# Fitting a nanobody to a TIM barrel domain protein

The surface this nanobody covers is mostly helix, edged by loops, with charged side chains set around a small hydrophobic patch. It belongs to a xylose isomerase-like TIM barrel domain-containing protein from the PVC group.

Target sequence: MSFCTAINCIDGRVQLPVIRYLQERWGTLYVDVVSEAGPVRSLSDSADSEARRSILRRVGTSIEAHRSRGVAVVAHADCAGNPVDDEQQRRELALSVDYIAESFPETPVLGLWVDAQSSVAEVCSRRGSLDTRG

Starting nanobody: QVQLVESGGGLVQAGGTLKLSCAASGSDLDIWLMAWYRQAPGKQRELVASIFDNGTTNYADSVKGRFTISKDNAENTLYLRMNSLKPEDTAVYYCKALIFSGSHLRTYWGQGTQVTVSS

Folding the sequences together gives this model.
């Protein structure tokens, strides 16, 4: 049995597209979902420390209790929880991926973009630390 | 700076008992999770047991009922009591801690302590 982790928006339009993408991308049966209203806003904003700590605890539980193979951070078009343009969301996504990878240096981290047609694109990534136990 | 130091390893006969300790050095550490991992020669490092700051524990199936994880929050010391030891428990045992610094979570590993179980 294998798991991966998605830090995804609460937006219902992007749940299944991301889950299906990750099941194929990492070959896992299950995707643990850490849900936020526009997660890349919180993860890219150092002043939002309580939201960040809450996200990290839930991601950490997925990694430690379920042996998650990797973590995806998701941004998407027309996000009510993060009403900025797509270019800004892409910058926030990259910062968010770096932040998650810094916290879990052994775990691969992906940045996913979901467009208005529910198509999922992998737009950035960090490979887990070389201290990943092979 | 944060350091994790394991102790209590050694050579023991099958069926025996050992108690491992891991001391986390530092003051006012915001430790969210501590865990024991082990690595046998030629194998990947694997989780043995973990304990969260709220006291919730997890165990690998291979050690359930034989091993007990606990911690002393006042001393920031993690323990693993290992009963009914088997040769397949032979490994280097590593302490892991996830510690918050503000909104950043940091992973720390100890240097490991050898446990050898002979038949």
């Amino acid at each position: 049995m294998s798991f991966c982790t998605a830090i995804n928006c609460i937006d219902g339009r992007v749940q299944l597209p991301v889950i299906r993408y990750l099941q194929e991308r990492w070959g896992t049966l299950y995707v643990d979902v850490v849900s936020e209203a526009g997660p890349v806003r919180s993860l890219s904003d150092s002043a939002d420390s309580e939201a960040r700590r809450s996200i990290l605890r839930r991601v950490g539980t997925s990694i430690e209790a379920h042996r998650s193979r990797g973590v995806a951070v998701v941004a998407h078009a027309d996000c009510a929880g993060n009403p900025v343009d797509d270019e800004q969301q892409r910058r926030e996504l990259a910062l968010s991926v770096d932040y998650i990878a810094e916290s879990f240096p052994e775990t691969p981290v992906l940045g996913l973009w979901v467009d208005a047609q529910s198509s999922v694109a992998e737009v950035c990534s960090r490979r887990g630390s070389l201290d990943t136990r092979g | 700076q944060v350091q994790l130091v394991e102790s209590g390893g050694g050579l023991v006969q099958a069926g025996g008992t050992l108690k491992l300790s891991c001391a986390a050095s530092g003051s006012d550490l915001d430790i969210w999770l501590m865990a024991w991992y082990r690595q046998a020669p030629g194998k990947q490092r694997e989780l043995v047991a973990s304990i969260f700051d709220n006291g919730t524990t997890n165990y690998a199936d291979s050690v359930k009922g034989r091993f007990t994880i606990s911690k002393d929050n006042a001393e920031n010391t993690l323990y693993l009591r290992m009963n009914s030891l088997k040769p397949e428990d032979t490994a280097v045992y590593y302490c892991k801690a996830l510690i918050f610094s503000g909104s950043h979570l940091r992973t720390y590993w100890g240097q490991g302590t050898q446990v050898t179980v002979s038949s």

Every structure and outcome here reflects a computed view of the interface rather than a laboratory measurement. Each round tests a replacement against the incumbent, the best design so far. Residues are numbered sequentially along each chain, not by an antibody scheme.

## Round 1: T56V

Q: What does T56V, in the binder's CDR2 loop, do?

A: The predicted effect is neutral, so the incumbent stays. Neither threonine nor the similarly sized valine keeps a lasting contact with the target, which probably makes the hydroxyl dispensable.

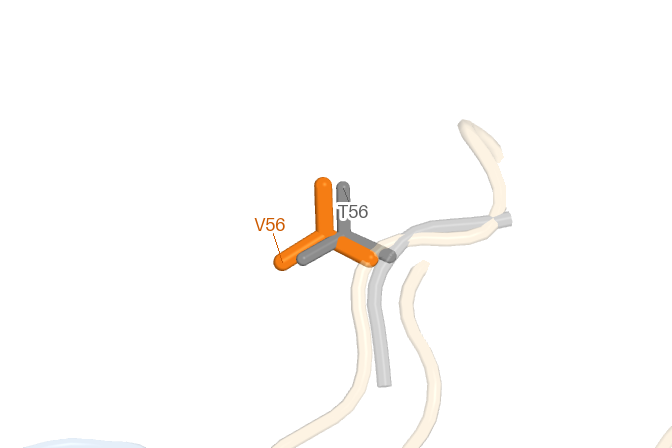
T56V, with the old side chain gray and the new one orange; target residues, blue in close-ups, are too distant to appear here. Each close-up shows one of several predicted models, with close polar atoms joined by dashes; some don't hold up in repeat predictions, and the text doesn't count them.

## Round 2: L105Y

Q: How does L105Y fare in CDR3?

A: Its predicted effect is negative. Binder Leu105 rests against the target's hydrophobic Leu56 and Phe104. Tyrosine leaves Phe104 and hydrogen-bonds to target Arg57. Binder Asp53 gains a salt bridge to Arg57, but binder Phe100 loses Leu56 and Arg57, and binder Gly102 loses its backbone bond to target Arg53. The larger ring seems to unsettle the loop.

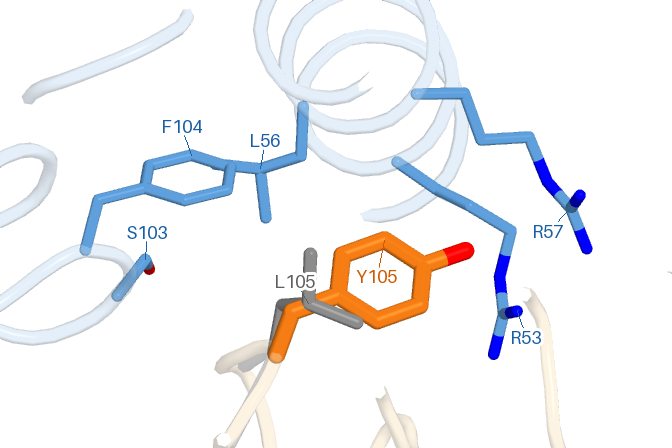
L105Y among target Arg53, Leu56, Arg57, Ser103 and Phe104.

## Round 3: L98F

Q: What follows from L98F, also in CDR3?

A: The prediction is essentially unchanged, and leucine stays. Both side chains lie against target Glu64, and phenylalanine also reaches target Phe104. There appears to be room for a ring, but little reward.

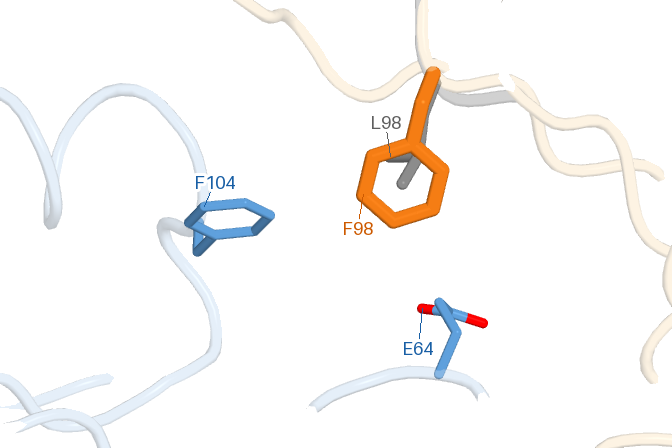
L98F beside target Glu64 and Phe104.

## Round 4: D30E

Q: What happens when D30E lengthens an acid in CDR1?

A: The predicted effect is positive, making this the incumbent. Both acids form a salt bridge with target Arg53, while binder Leu105 gains a backbone hydrogen bond to target Ser103. Glutamate's extra reach may let the binder settle better while keeping the charges paired.

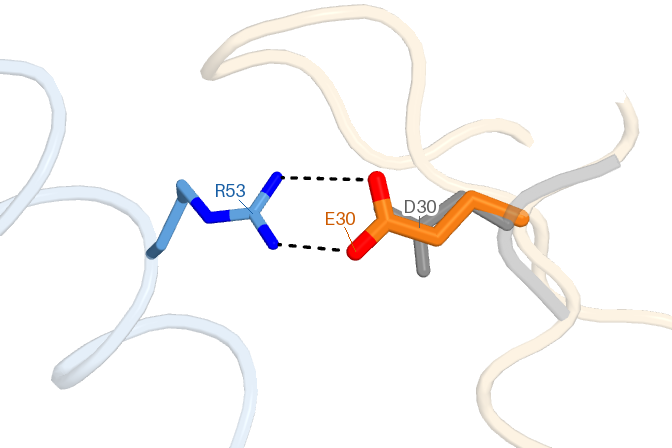
D30E with target Arg53.

## Round 5: F100L

Q: How does CDR3 respond to F100L?

A: With a strongly negative predicted effect. Binder Phe100 spans target Arg53, Leu56 and Arg57, whereas leucine reaches only Arg53. Although binder Trp32 picks up Leu56, binder Gly102 loses its backbone bond and binder Ser103 leaves target Ser49 and Arg52. The broad ring probably anchors the loop against leucine and the arginines' hydrocarbon stems.

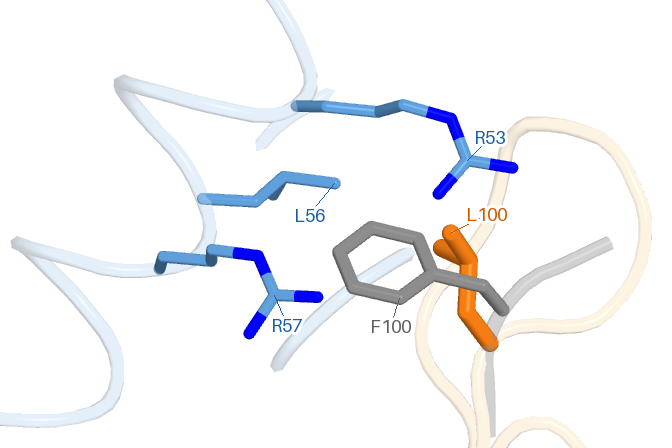
F100L with target Arg53, Leu56 and Arg57.

## Round 6: L33R

Q: What comes of L33R in CDR1?

A: The predicted effect is sharply negative. Binder Leu33 touches target Glu64, but with arginine the complex cannot be placed reliably. No contacts explain the result, though a long, charged side chain may simply not fit, even beside an acid.

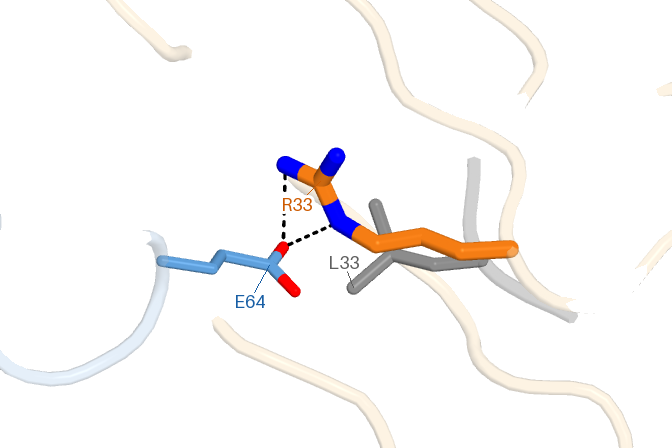
L33R near target Glu64.

## Round 7: G102D

Q: What does G102D do to CDR3?

A: It has a negative predicted effect. Binder Gly102 makes a backbone hydrogen bond to target Arg53, while aspartate finds no stable partner despite the nearby positive charge. Other contacts go too, including binder Ser103 against target Arg52 and binder Asn58 against target Ala65. The loop may depend on glycine's flexibility.

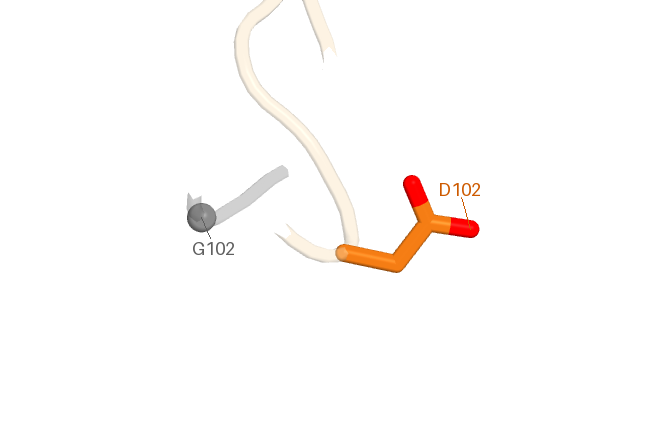
G102D, with the old binder laid onto the new pose and no target residue near enough to draw.

## Round 8: T107Y

Q: How does T107Y, late in CDR3, turn out?

A: Negative, according to the prediction. Binder Thr107 hydrogen-bonds to the backbone of target Ser103 and touches target Pro105. Tyrosine leans on target Glu106 instead, binder Trp109 loses its packing there, and binder Leu105 loses its backbone bond. The ring plausibly crowds its neighbours.

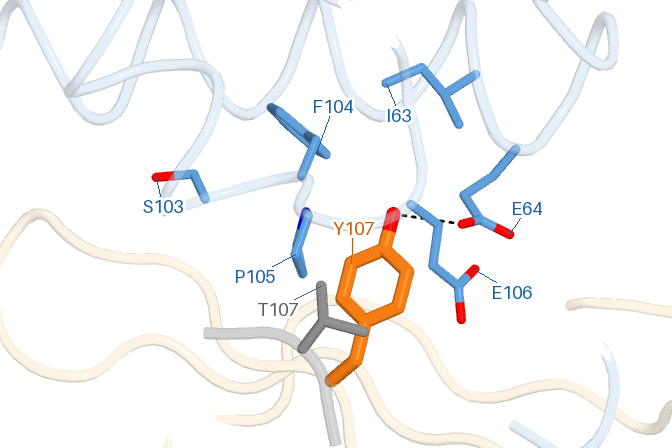
T107Y with target Ile63, Glu64, Ser103, Phe104, Pro105 and Glu106.

## Round 9: F100E

Q: What if F100E puts an acid in CDR3?

A: The predicted effect is large and negative. Phenylalanine covers target Arg53, Leu56 and Arg57, but glutamate yields no dependable arrangement to inspect. Together with F100L, this suggests that the site needs a broad nonpolar face more than a complementary charge.

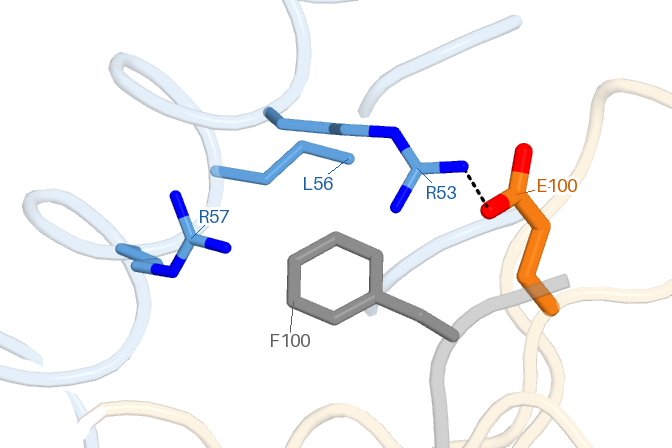
F100E with target Arg53, Leu56 and Arg57.

## Round 10: G102L

Q: How does G102L, a hydrophobic replacement in CDR3, compare with the incumbent?

A: Here the predicted effect is negative. The backbone bond to target Arg53 survives, so the contacts do not explain it. Since aspartate also falls short, the loop may favor having no side chain here.

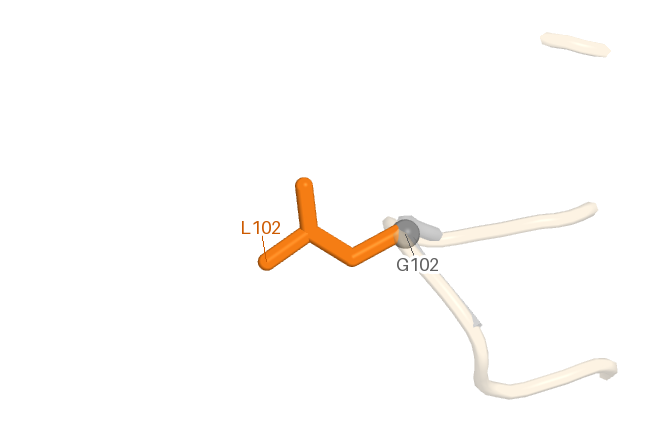
G102L, with no target residue close enough to show.

## Round 11: H104D

Q: What is the result of H104D in CDR3?

A: A positive predicted effect, and the incumbent becomes D30E+H104D. Histidine rests on target Tyr99. Aspartate hydrogen-bonds to that tyrosine and forms a salt bridge with target Arg52. In this design, those polar links seem to outweigh binder Phe100 losing touch with target Leu56.

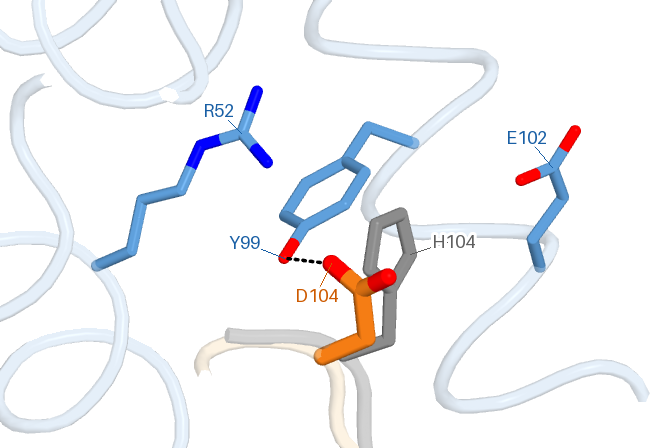
H104D with target Arg52, Tyr99 and Glu102.

## Round 12: N54D

Q: What does N54D change in CDR2?

A: The predicted effect is neutral, and the replacement is left behind. Neither residue engages the target consistently, although binder Phe100 regains target Leu56. An added charge without a partner apparently does little.

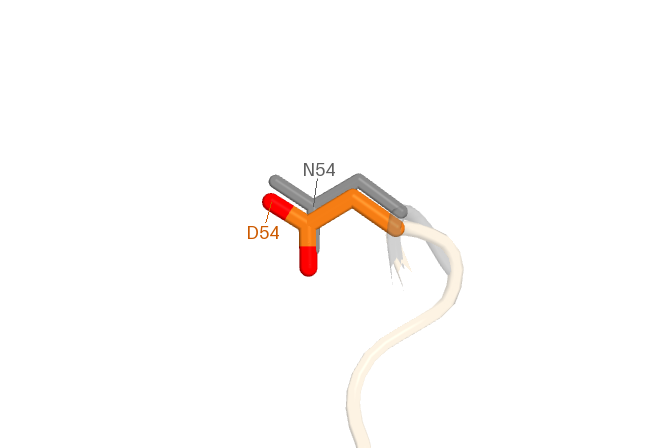
N54D, with no target residue within drawing distance.

## Round 13: K96Y

Q: How does K96Y play out at the base of CDR3?

A: The predicted effect comes out negative. Binder Lys96 lies against target Glu64 and forms a salt bridge with it. Tyrosine keeps the packing and offers a hydrogen bond, probably a poor substitute for balancing the acid's charge.

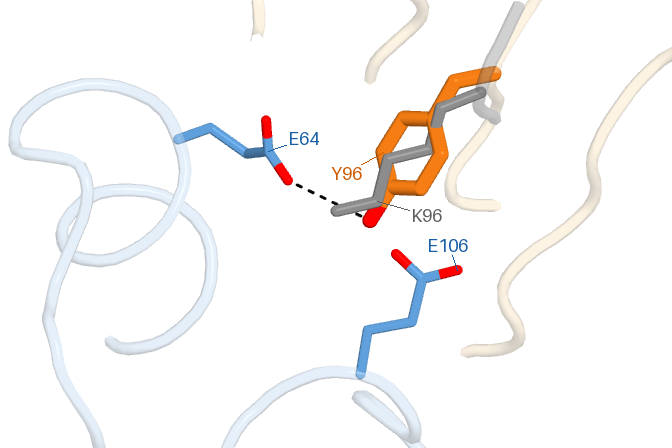
K96Y with target Glu64 and Glu106.

## Round 14: T107L

Q: What about T107L in CDR3?

A: No real change is predicted, so threonine remains. Leucine keeps the contact with target Pro105 but drops the hydrogen bond to target Ser103. That bond thus looks expendable, pointing to bulk or shape as tyrosine's earlier problem.

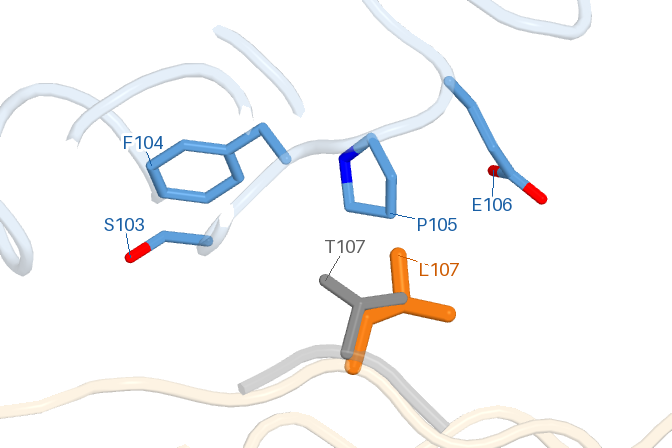
T107L alongside target Ser103, Phe104, Pro105 and Glu106.

## Round 15: L33A

Q: What happens when L33A shortens a CDR1 side chain?

A: The effect is predicted to be positive, and L33A joins the incumbent. Alanine gives up leucine's contact with target Glu64, but binder Ser50 and Phe52 now meet that residue, and binder Gln44 reaches target Thr132. Less bulk may let the surfaces close together, which also fits arginine's poor showing.

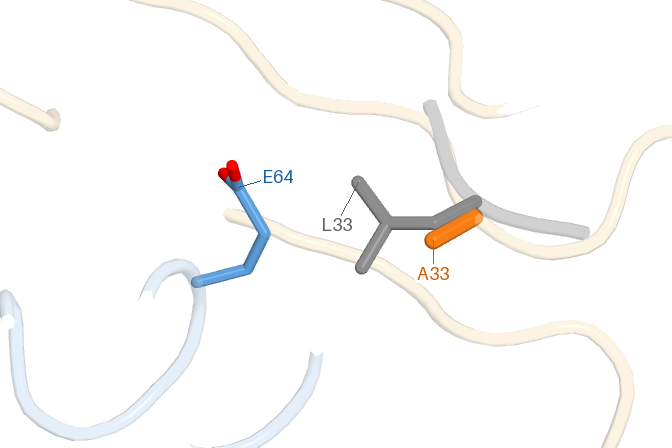
L33A near target Glu64.

## Round 16: D104H

Q: What does D104H, restoring the original CDR3 residue, do now?

A: Its predicted effect is neutral, so aspartate stays. Histidine trades the bonds to target Arg52 and Tyr99 for packing against Tyr99, and binder Arg45 and Ser103 lose contacts. A new salt bridge from binder Arg106 to target Glu102 may compensate. Aspartate's earlier advantage seems to depend on the surrounding design.

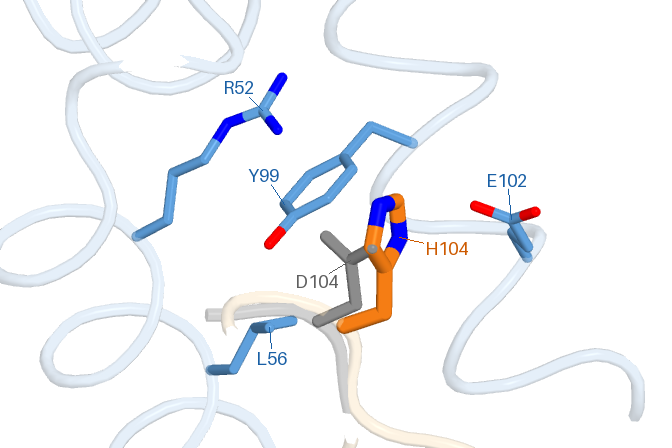
D104H with target Arg52, Leu56, Tyr99 and Glu102.

## Round 17: S50F

Q: How does S50F fare in CDR2?

A: The predicted effect is negative. Binder Ser50 hydrogen-bonds to the backbone of target Glu64. Phenylalanine touches target Glu64 and Ala65 but loses that bond. Binder Tyr37 and Leu47 stop packing against Glu64, and binder Gln44 leaves target Thr132, suggesting that the ring props the surfaces apart.

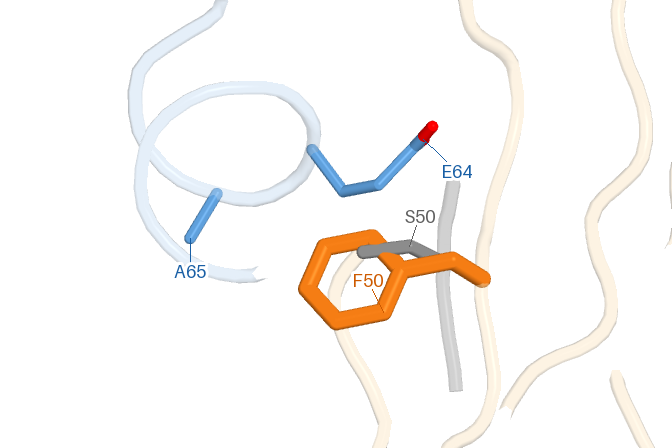
S50F with target Glu64 and Ala65.

## The resulting design

The best design overall is D30E+L33A+H104D, with a confidently modelled interface and a large positive predicted effect relative to the start.

Final nanobody: QVQLVESGGGLVQAGGTLKLSCAASGSDLEIWAMAWYRQAPGKQRELVASIFDNGTTNYADSVKGRFTISKDNAENTLYLRMNSLKPEDTAVYYCKALIFSGSDLRTYWGQGTQVTVSS

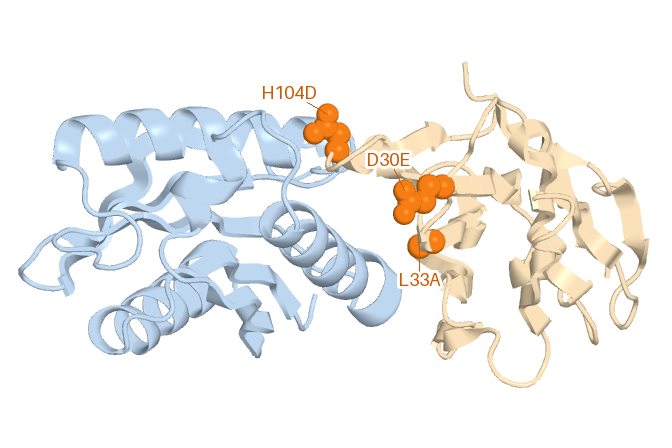
The final complex, with the target pale blue, the binder pale orange and the side chains changed by D30E+L33A+H104D as orange spheres.

## What this target wants

Over target Arg53, Leu56, Arg57 and Phe104, the predictions favor nonpolar cover from binder Phe100 and Leu105, with glycine at binder position 102. Binder Trp32 also packs here, though it is never varied. Acids suit the neighbouring positions: binder Glu30 for target Arg53 and, less decisively, binder Asp104 for target Arg52.

Around target Glu64, the predictions favor a positive lysine at binder position 96 and small residues at 33 and 50, which seem to let binder Tyr37, Leu47 and Phe52 sit close. Binder position 98 accepts leucine or phenylalanine, and 107 accepts threonine or leucine.

They argue against large side chains at binder positions 33 and 50, tyrosine at 96, 105 or 107, and giving up Phe100 or Gly102, even for a charge that looks complementary.